# Minibinder variants against ribonuclease P protein component

The target is the ribonuclease P protein component from Gammaproteobacteria.

Target sequence: MTSYTFTRELRLLTPAQFKSVFSNPIKASSAEITLLAIPNSEQHPRLGLTVAKRYVKRANQRNRIKRVIRDSFRLNQHNIPHLDIVVLVRNGVMEMENAELNKLIEKLWRKLSRRYNG

Starting binder: PNEEEGRRLAAILHARKDRLTDELEEAVGRDEAKYQKLMKEIEDFYDDLAEFEKRFGRDYGIFD

Predicted starting complex, target first:
Amino acid sequence: MTSYTFTRELRLLTPAQFKSVFSNPIKASSAEITLLAIPNSEQHPRLGLTVAKRYVKRANQRNRIKRVIRDSFRLNQHNIPHLDIVVLVRNGVMEMENAELNKLIEKLWRKLSRRYNG
Amino acid sequence: PNEEEGRRLAAILHARKDRLTDELEEAVGRDEAKYQKLMKEIEDFYDDLAEFEKRFGRDYGIFD
């Protein structure tokens, strides 16, 4: 049975894991979201989210954005290359509806895959 | 136990992470020189966070 759960193993959890992504990553970007990624040695991709805290007064929006991205990652985990991925978001993302945001992040998973493979 | 010191240092690290993340989000795709400098500063941040976690543990919420 193929699992689509967002398990602990699918997350970047340590300072060392996050540090590694920032050394010389592959980039895939839109105006609202940037993915930074490096190849990993796992049998699956991993996700790290870093949403700017200066939007603390909008913590519910920050949590909504994280949830949409995590859900998309979870559902696409078997189609994304084995990369450690950090997600950067800009202010404009908070104004996007969930469906629009989901469409954007799915396009970016594909863009990242093309840049890794090509 | 130096719980007070841990909370103080965690607050400093949390503010540093927030600042670096904000600056990186503004620089990416716009200022390549600043982007590269920030990437090195973020590596240093994660080294410092690793050292903090060895001393004080992971209960301070710095990963968001």
């Amino acid at each position: 049975m193929t699992s689509y759960t967002f398990t602990r193993e699918l997350r970047l959890l340590t300072p060392a894991q996050f540090k590694s992504v920032f050394s010389n990553p592959i980039k895939a970007s839109s105006a609202e979201i940037t993915l930074l990624a490096i190849p990993n040695s796992e049998q699956h991709p991993r996700l790290g989210l870093t949403v700017a805290k200066r939007y603390v007064k909008r913590a519910n929006q920050r949590n909504r954005i994280k949830r949409v991205i995590r859900d998309s990652f979870r559902l696409n985990q078997h189609n994304i290359p084995h990369l450690d991925i950090v997600v950067l978001v800009r202010n404009g993302v908070m104004e996007m509806e969930n469906a629009e945001l989901n469409k954007l992040i799915e396009k970016l998973w594909r863009k990242l895959s093309r840049r890794y493979n090509g | 136990p130096n719980e007070e010191e841990g909370r103080r240092l965690a607050a400093i690290l949390h503010a540093r992470k927030d600042r670096l993340t904000d600056e990186l989000e503004e620089a990416v795709g716009r200022d390549e020189a600043k982007y590269q400098k920030l990437m090195k500063e973020i590596e240093d941040f994660y080294d410092d966070l690793a050292e903090f976690e060895k001393r004080f543990g992971r209960d301070y919420g710095i990963f968001d």

All structures and outcomes here are computed predictions, not measurements, and real binding may differ.

## Step 1: R58D

The R58D variant's predicted binding falls far short of the starting design's. Binder R58, in a loop, hydrogen bonds to the backbone of target L13, whereas aspartate makes no lasting contact. The shorter reach and reversed charge may both contribute. The start remains the working design.

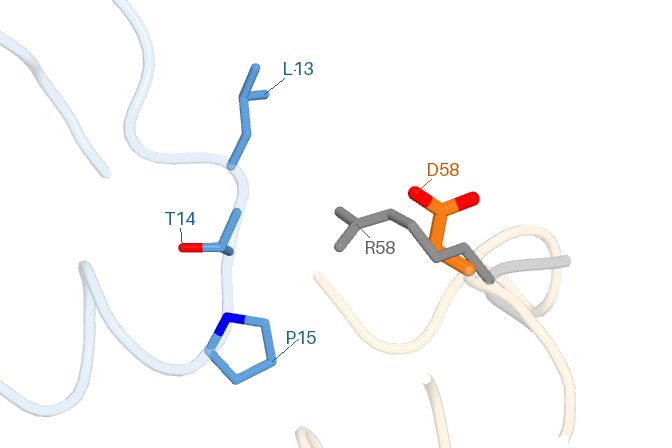
R58D beside target L13, T14 and P15, with the old side chain in gray, the new one in orange and target residues in blue. Only one of the repeated predictions is pictured each time, with dashes for its possible hydrogen bonds; some don't hold up in repeat predictions, and the text doesn't count them.

## Step 2: E25W and M39Y

For this binder, E25W with M39Y is predicted to be binding-neutral. In helix 1, tryptophan keeps glutamate's packing against target L88 and V89 and spreads over A31 through T34, Y55 and R90. In helix 2, tyrosine keeps methionine's contact with target F22 but trades P25 and L36 for S23. A gain may be cancelling a loss, and neither swap is kept.

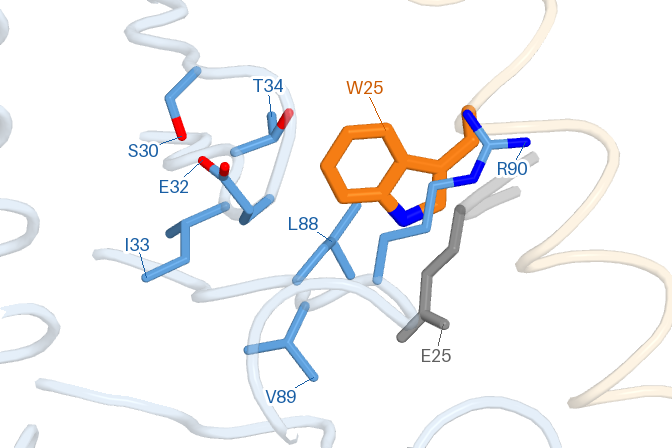
E25W among target E32, I33, T34, L88, V89 and R90.

## Step 3: E53I

In the E53I variant, the binder's modelled hold on the target is stronger. Both side chains rest against target P15 from helix 2, but isoleucine probably suits the nonpolar proline ring better than a charged group does. Binder T21 gains contact with target T50. Binder R58 loses its bond to target L13, so that bond alone may not explain step 1. E53I joins the working design.

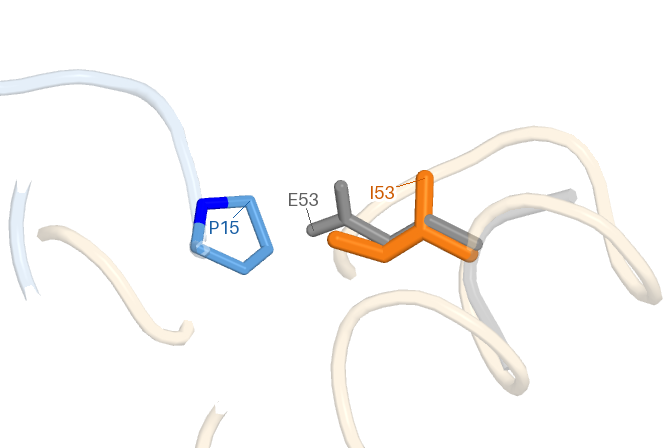
E53I next to target P15.

## Step 4: I53F

After I53F, the predicted affinity is lower. Phenylalanine still meets target P15, so the contacts do not explain the drop. A large, flat ring may fit here less well than a compact branched chain. Isoleucine stays.

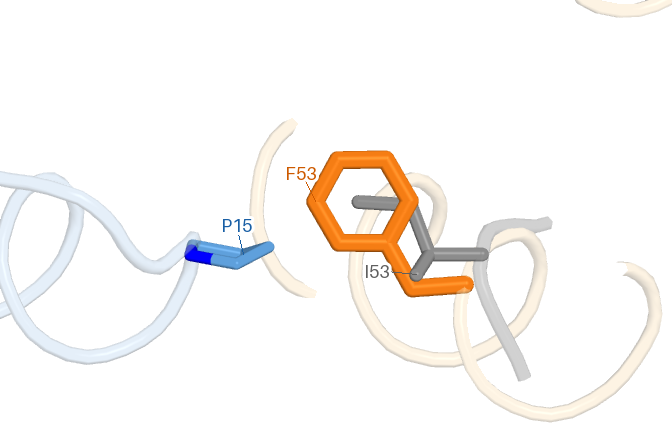
I53F next to target P15.

## Step 5: D18E and I53E

D18E with I53E is expected to make the binder less potent at binding than the working design. In helix 1, binder D18 lies against target K53, which glutamate only grazes. I53E returns a charge to the side of target P15, and the bond from binder R58 to target L13 reappears. Undoing step 3 plausibly accounts for the loss, though D18E may share in it. Both are dropped.

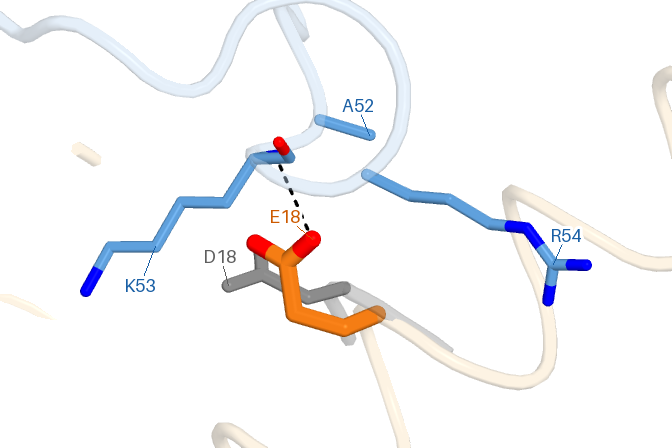
D18E near target A52, K53 and R54.

## Step 6: I42Y

I42Y yields a binder predicted to grip the target less firmly than the working design. This helix 2 position contacts target F22 either way. New contacts form elsewhere, including a salt bridge from binder D64 to target K66, but the backbone of binder V28 loses its hydrogen bond to target R90. Tyrosine's hydroxyl may be poorly accommodated in this nonpolar spot. Isoleucine stays.

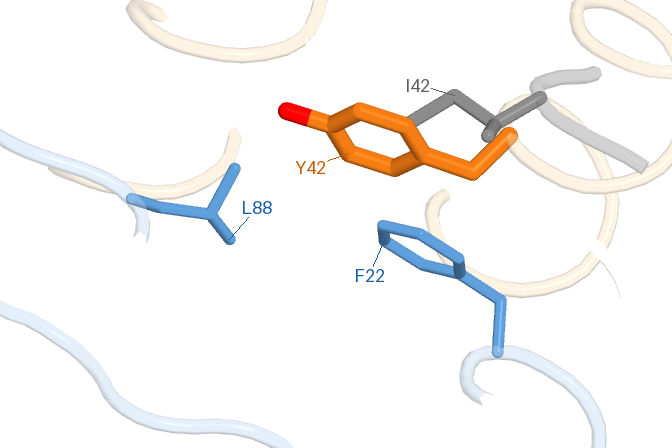
I42Y with target F22 and L88.

## Step 7: E25L and F63L

The variant with E25L and F63L outperforms the working design in predicted binding. Binder L25 gives up glutamate's contacts with target V89 and lies against Y55, L88 and R90, keeping its backbone hydrogen bond to R90. In the binder's terminal loop, L63 covers target T14, P15 and F18 as phenylalanine does, but no longer reaches L13.

Leucine may suit the largely nonpolar surface of target Y55 and L88 better than glutamate, although neither swap is tested alone. Both are carried forward.

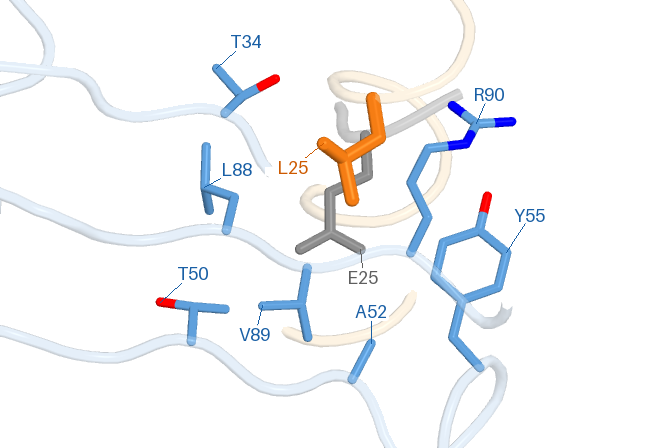
E25L among target T34, Y55, L88, V89 and R90.

## Step 8: L49I

For this binder, L49I has little effect on computed binding. Both isomers touch target P15 from helix 2, suggesting that the contact tolerates either branching pattern. The working design keeps leucine.

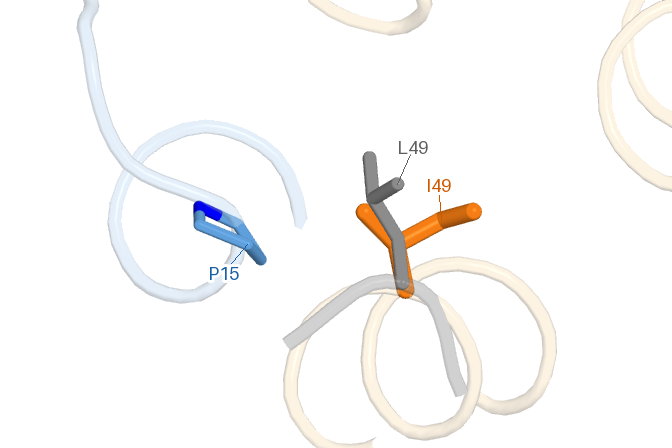
L49I beside target P15.

## Step 9: R30A and I42V

With R30A and I42V, the binder's predicted hold is weaker. Alanine removes a positive loop charge near target R90, which should ease repulsion, and makes no stable contact itself. Valine still meets target F22 but is a carbon smaller than isoleucine. Looser packing is a possible cause, though the two effects cannot be separated. Neither swap is kept.

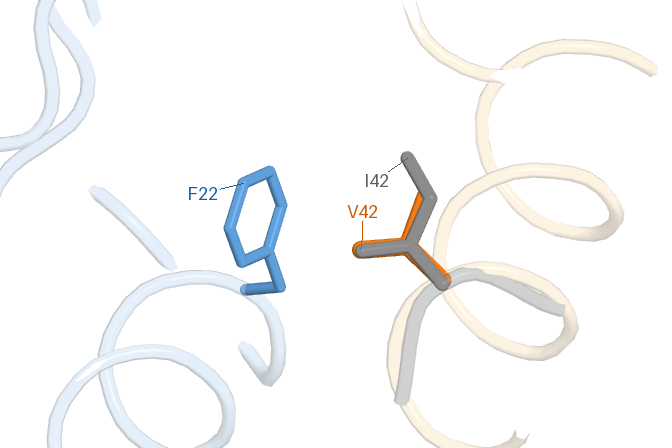
I42V beside target F22.

## Step 10: A50E

After A50E, the modelled affinity is about the same. Alanine and glutamate both contact target P15 from helix 2, and the added carboxylate finds no new partner. Alanine stays.

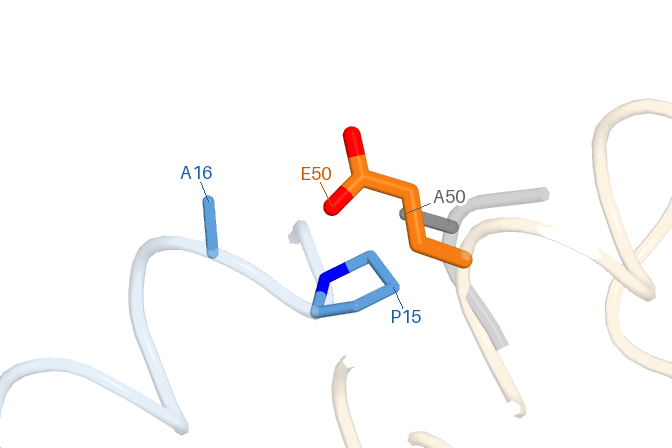
A50E near target P15 and A16.

## Step 11: I42M and E43L

I42M with E43L is expected to leave the binder about as potent at binding as the working design. Methionine takes over isoleucine's contact with target F22. Next door, leucine keeps glutamate's contacts with target K19 and F22 but loses S23. Similar coverage of target F22 may explain the even result. Neither is adopted.

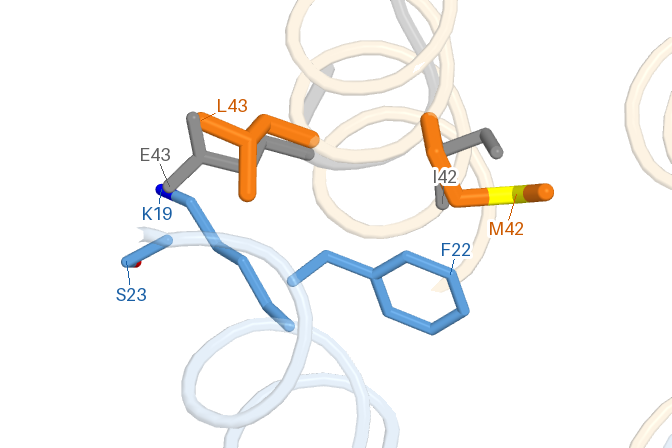
E43L and I42M with target K19, F22 and S23.

## Step 12: D22V and E43R

D22V with E43R yields a binder predicted to grip more firmly than the working design. In helix 1, valine lies against target R54 and Y55 as aspartate does, but offers a nonpolar surface. Arginine retains glutamate's packing with target K19, F22 and S23 and adds a hydrogen bond to the F22 backbone.

Binder D18 also gains a hydrogen bond to the backbone of target K53 and a salt bridge with target R54. Either helix could be the source of the gain, and both swaps enter the working design.

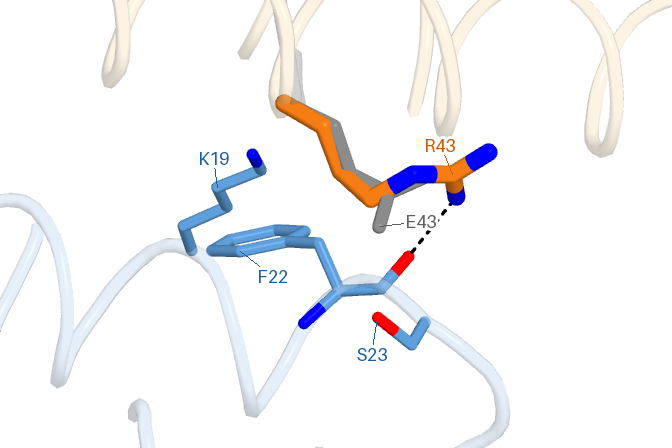
E43R with target K19, F22 and S23.

## Step 13: M39L and I42F

The predicted binding of the variant with M39L and I42F parallels that of the working design. Leucine preserves methionine's contacts with target F22 and P25, and phenylalanine preserves isoleucine's with target F22. Tolerance of this ring hints that the hydroxyl is the difficulty in step 6, although the surrounding sequence differs. Neither swap is kept.

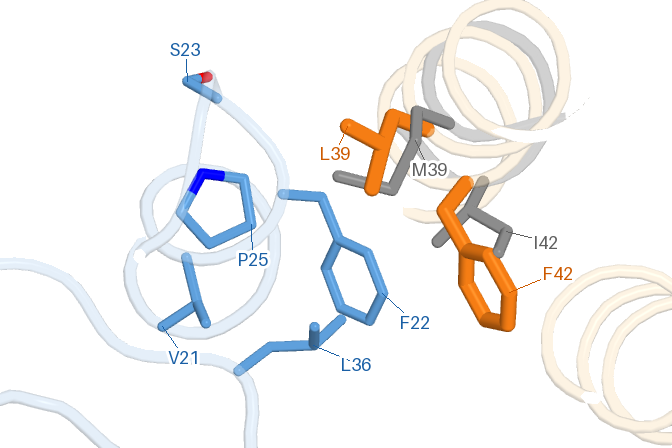
M39L and I42F near target F22, P25 and L36.

## Step 14: D18G and R19L

For this binder, D18G with R19L is roughly neutral for modelled binding. Glycine gives up aspartate's hydrogen bonds to the backbone of target K53 and R54, along with its salt bridge to R54. Leucine only brushes target R54, where arginine packs against it. These polar contacts may add little net strength because water competes for them. The working design is unchanged.

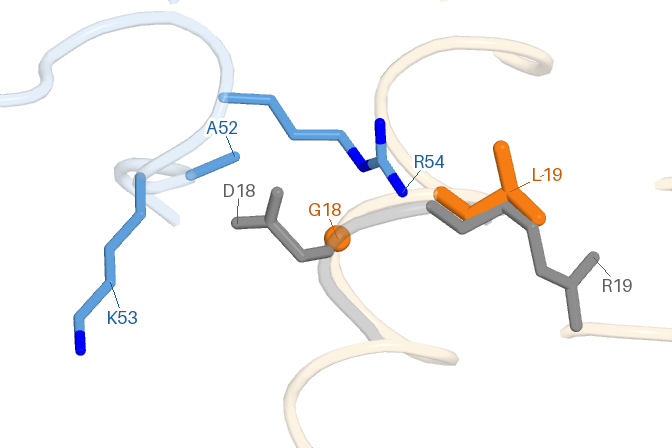
D18G and R19L near target A52, K53 and R54.

## Step 15: R19Q and I53V

With R19Q and I53V, the binder's computed hold is essentially unchanged. Glutamine replaces packing against target R54 with a hydrogen bond, while binder D18 loses its salt bridge to that residue. Valine scarcely reaches target P15, so the benefit in step 3 may come partly from removing glutamate. Neither swap is carried forward.

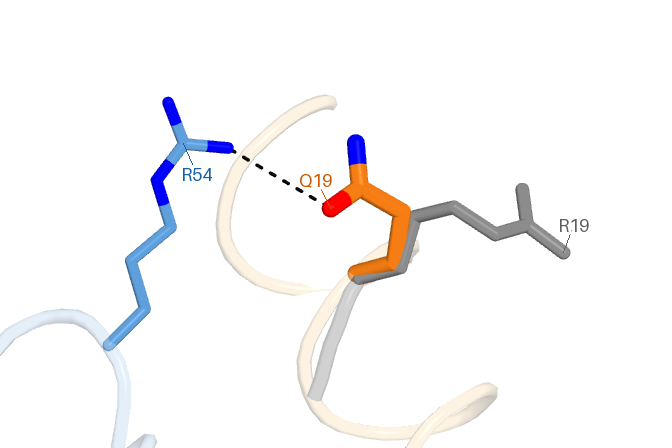
R19Q beside target R54.

## Step 16: K17I and V28Q

After K17I and V28Q, the predicted affinity stays about level. In helix 1, isoleucine loses lysine's contact with target T50. In the loop, where valine only skims target K27 and R90, glutamine hydrogen bonds to target S29, T34 and R90. The new bonds may merely repay the lost contact or the cost of shedding water. Both swaps are set aside.

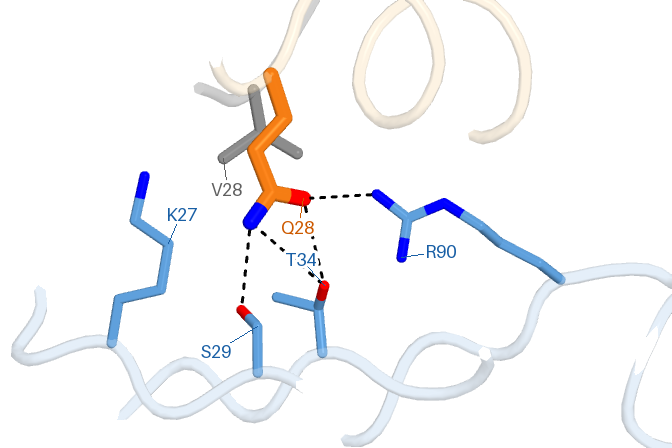
V28Q among target K27, S29, T34 and R90.

## Step 17: M39L

M39L alone is expected to leave binding potency close to that of the working design. Leucine meets target F22 and P25 just as methionine does, and binder Y35 picks up target K27. Either aliphatic chain seems adequate, and methionine stays.

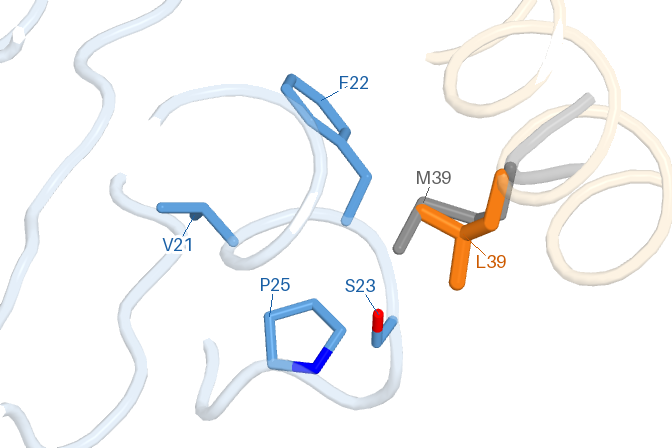
M39L near target V21, F22, S23 and P25.

## Step 18: D47A

D47A yields a binder predicted to grip about as firmly as the working design. Aspartate in helix 2 forms a salt bridge with target K19, which alanine hardly touches. That ion pair apparently contributes little. The swap is not kept.

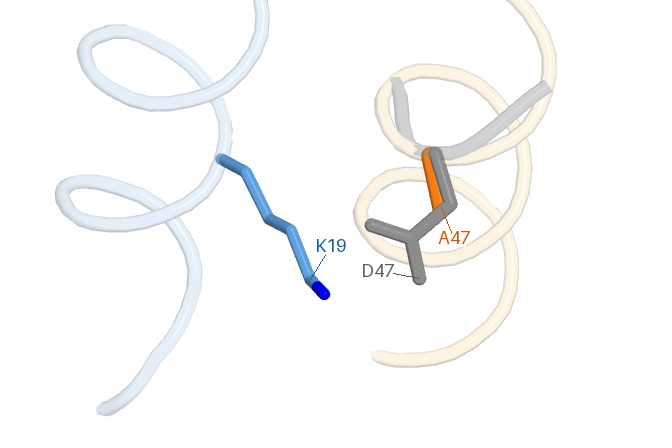
D47A beside target K19.

## The design with D22V, E25L, E43R, E53I and F63L

The best design overall is the one from step 12. It is predicted to bind far better than the start, and its interface is modelled with confidence.

Final binder: PNEEEGRRLAAILHARKDRLTVELLEAVGRDEAKYQKLMKEIRDFYDDLAEFIKRFGRDYGILD

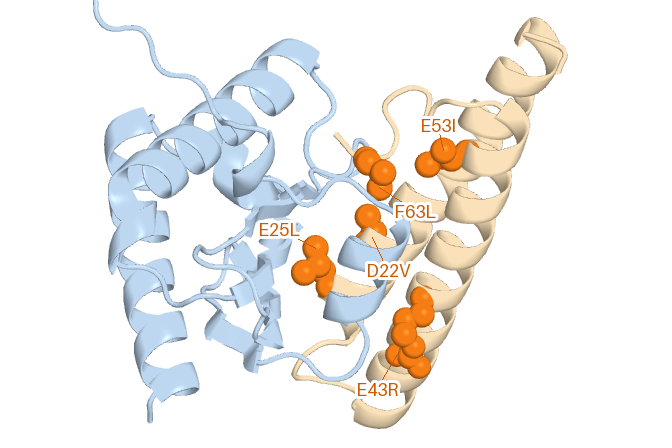
The whole final complex, with the target in pale blue, the binder in pale orange and side chains that differ from the start as orange spheres.

## What this target wants

The predictions favor largely nonpolar cover over target P15, F18 and F22. Binder Y46, never varied here, spans all three. Binder L49, A50, I53 and L63 surround target P15, while binder L24, M39 and I42 meet target F22. The clearest preference is for isoleucine over glutamate or phenylalanine at binder position 53. Position 39 accepts methionine or leucine, position 49 accepts leucine or isoleucine, and position 42 appears to want a hydrophobic side chain at least as large as isoleucine.

The models also favor binder V22 and L25 against the target surface formed by R54, Y55, L88 and R90, and binder R43 reaching the backbone of target F22. The evidence for these, as for binder L63, comes from paired swaps.

On the binder, the predictions argue most strongly against R58D, and also against I42Y and the pairing of R30A with I42V. Polar contacts made by the side chains at binder positions 18, 19, 28 and 47 can come or go with little computed effect, so an extra hydrogen bond or salt bridge is not by itself a reason to expect tighter binding.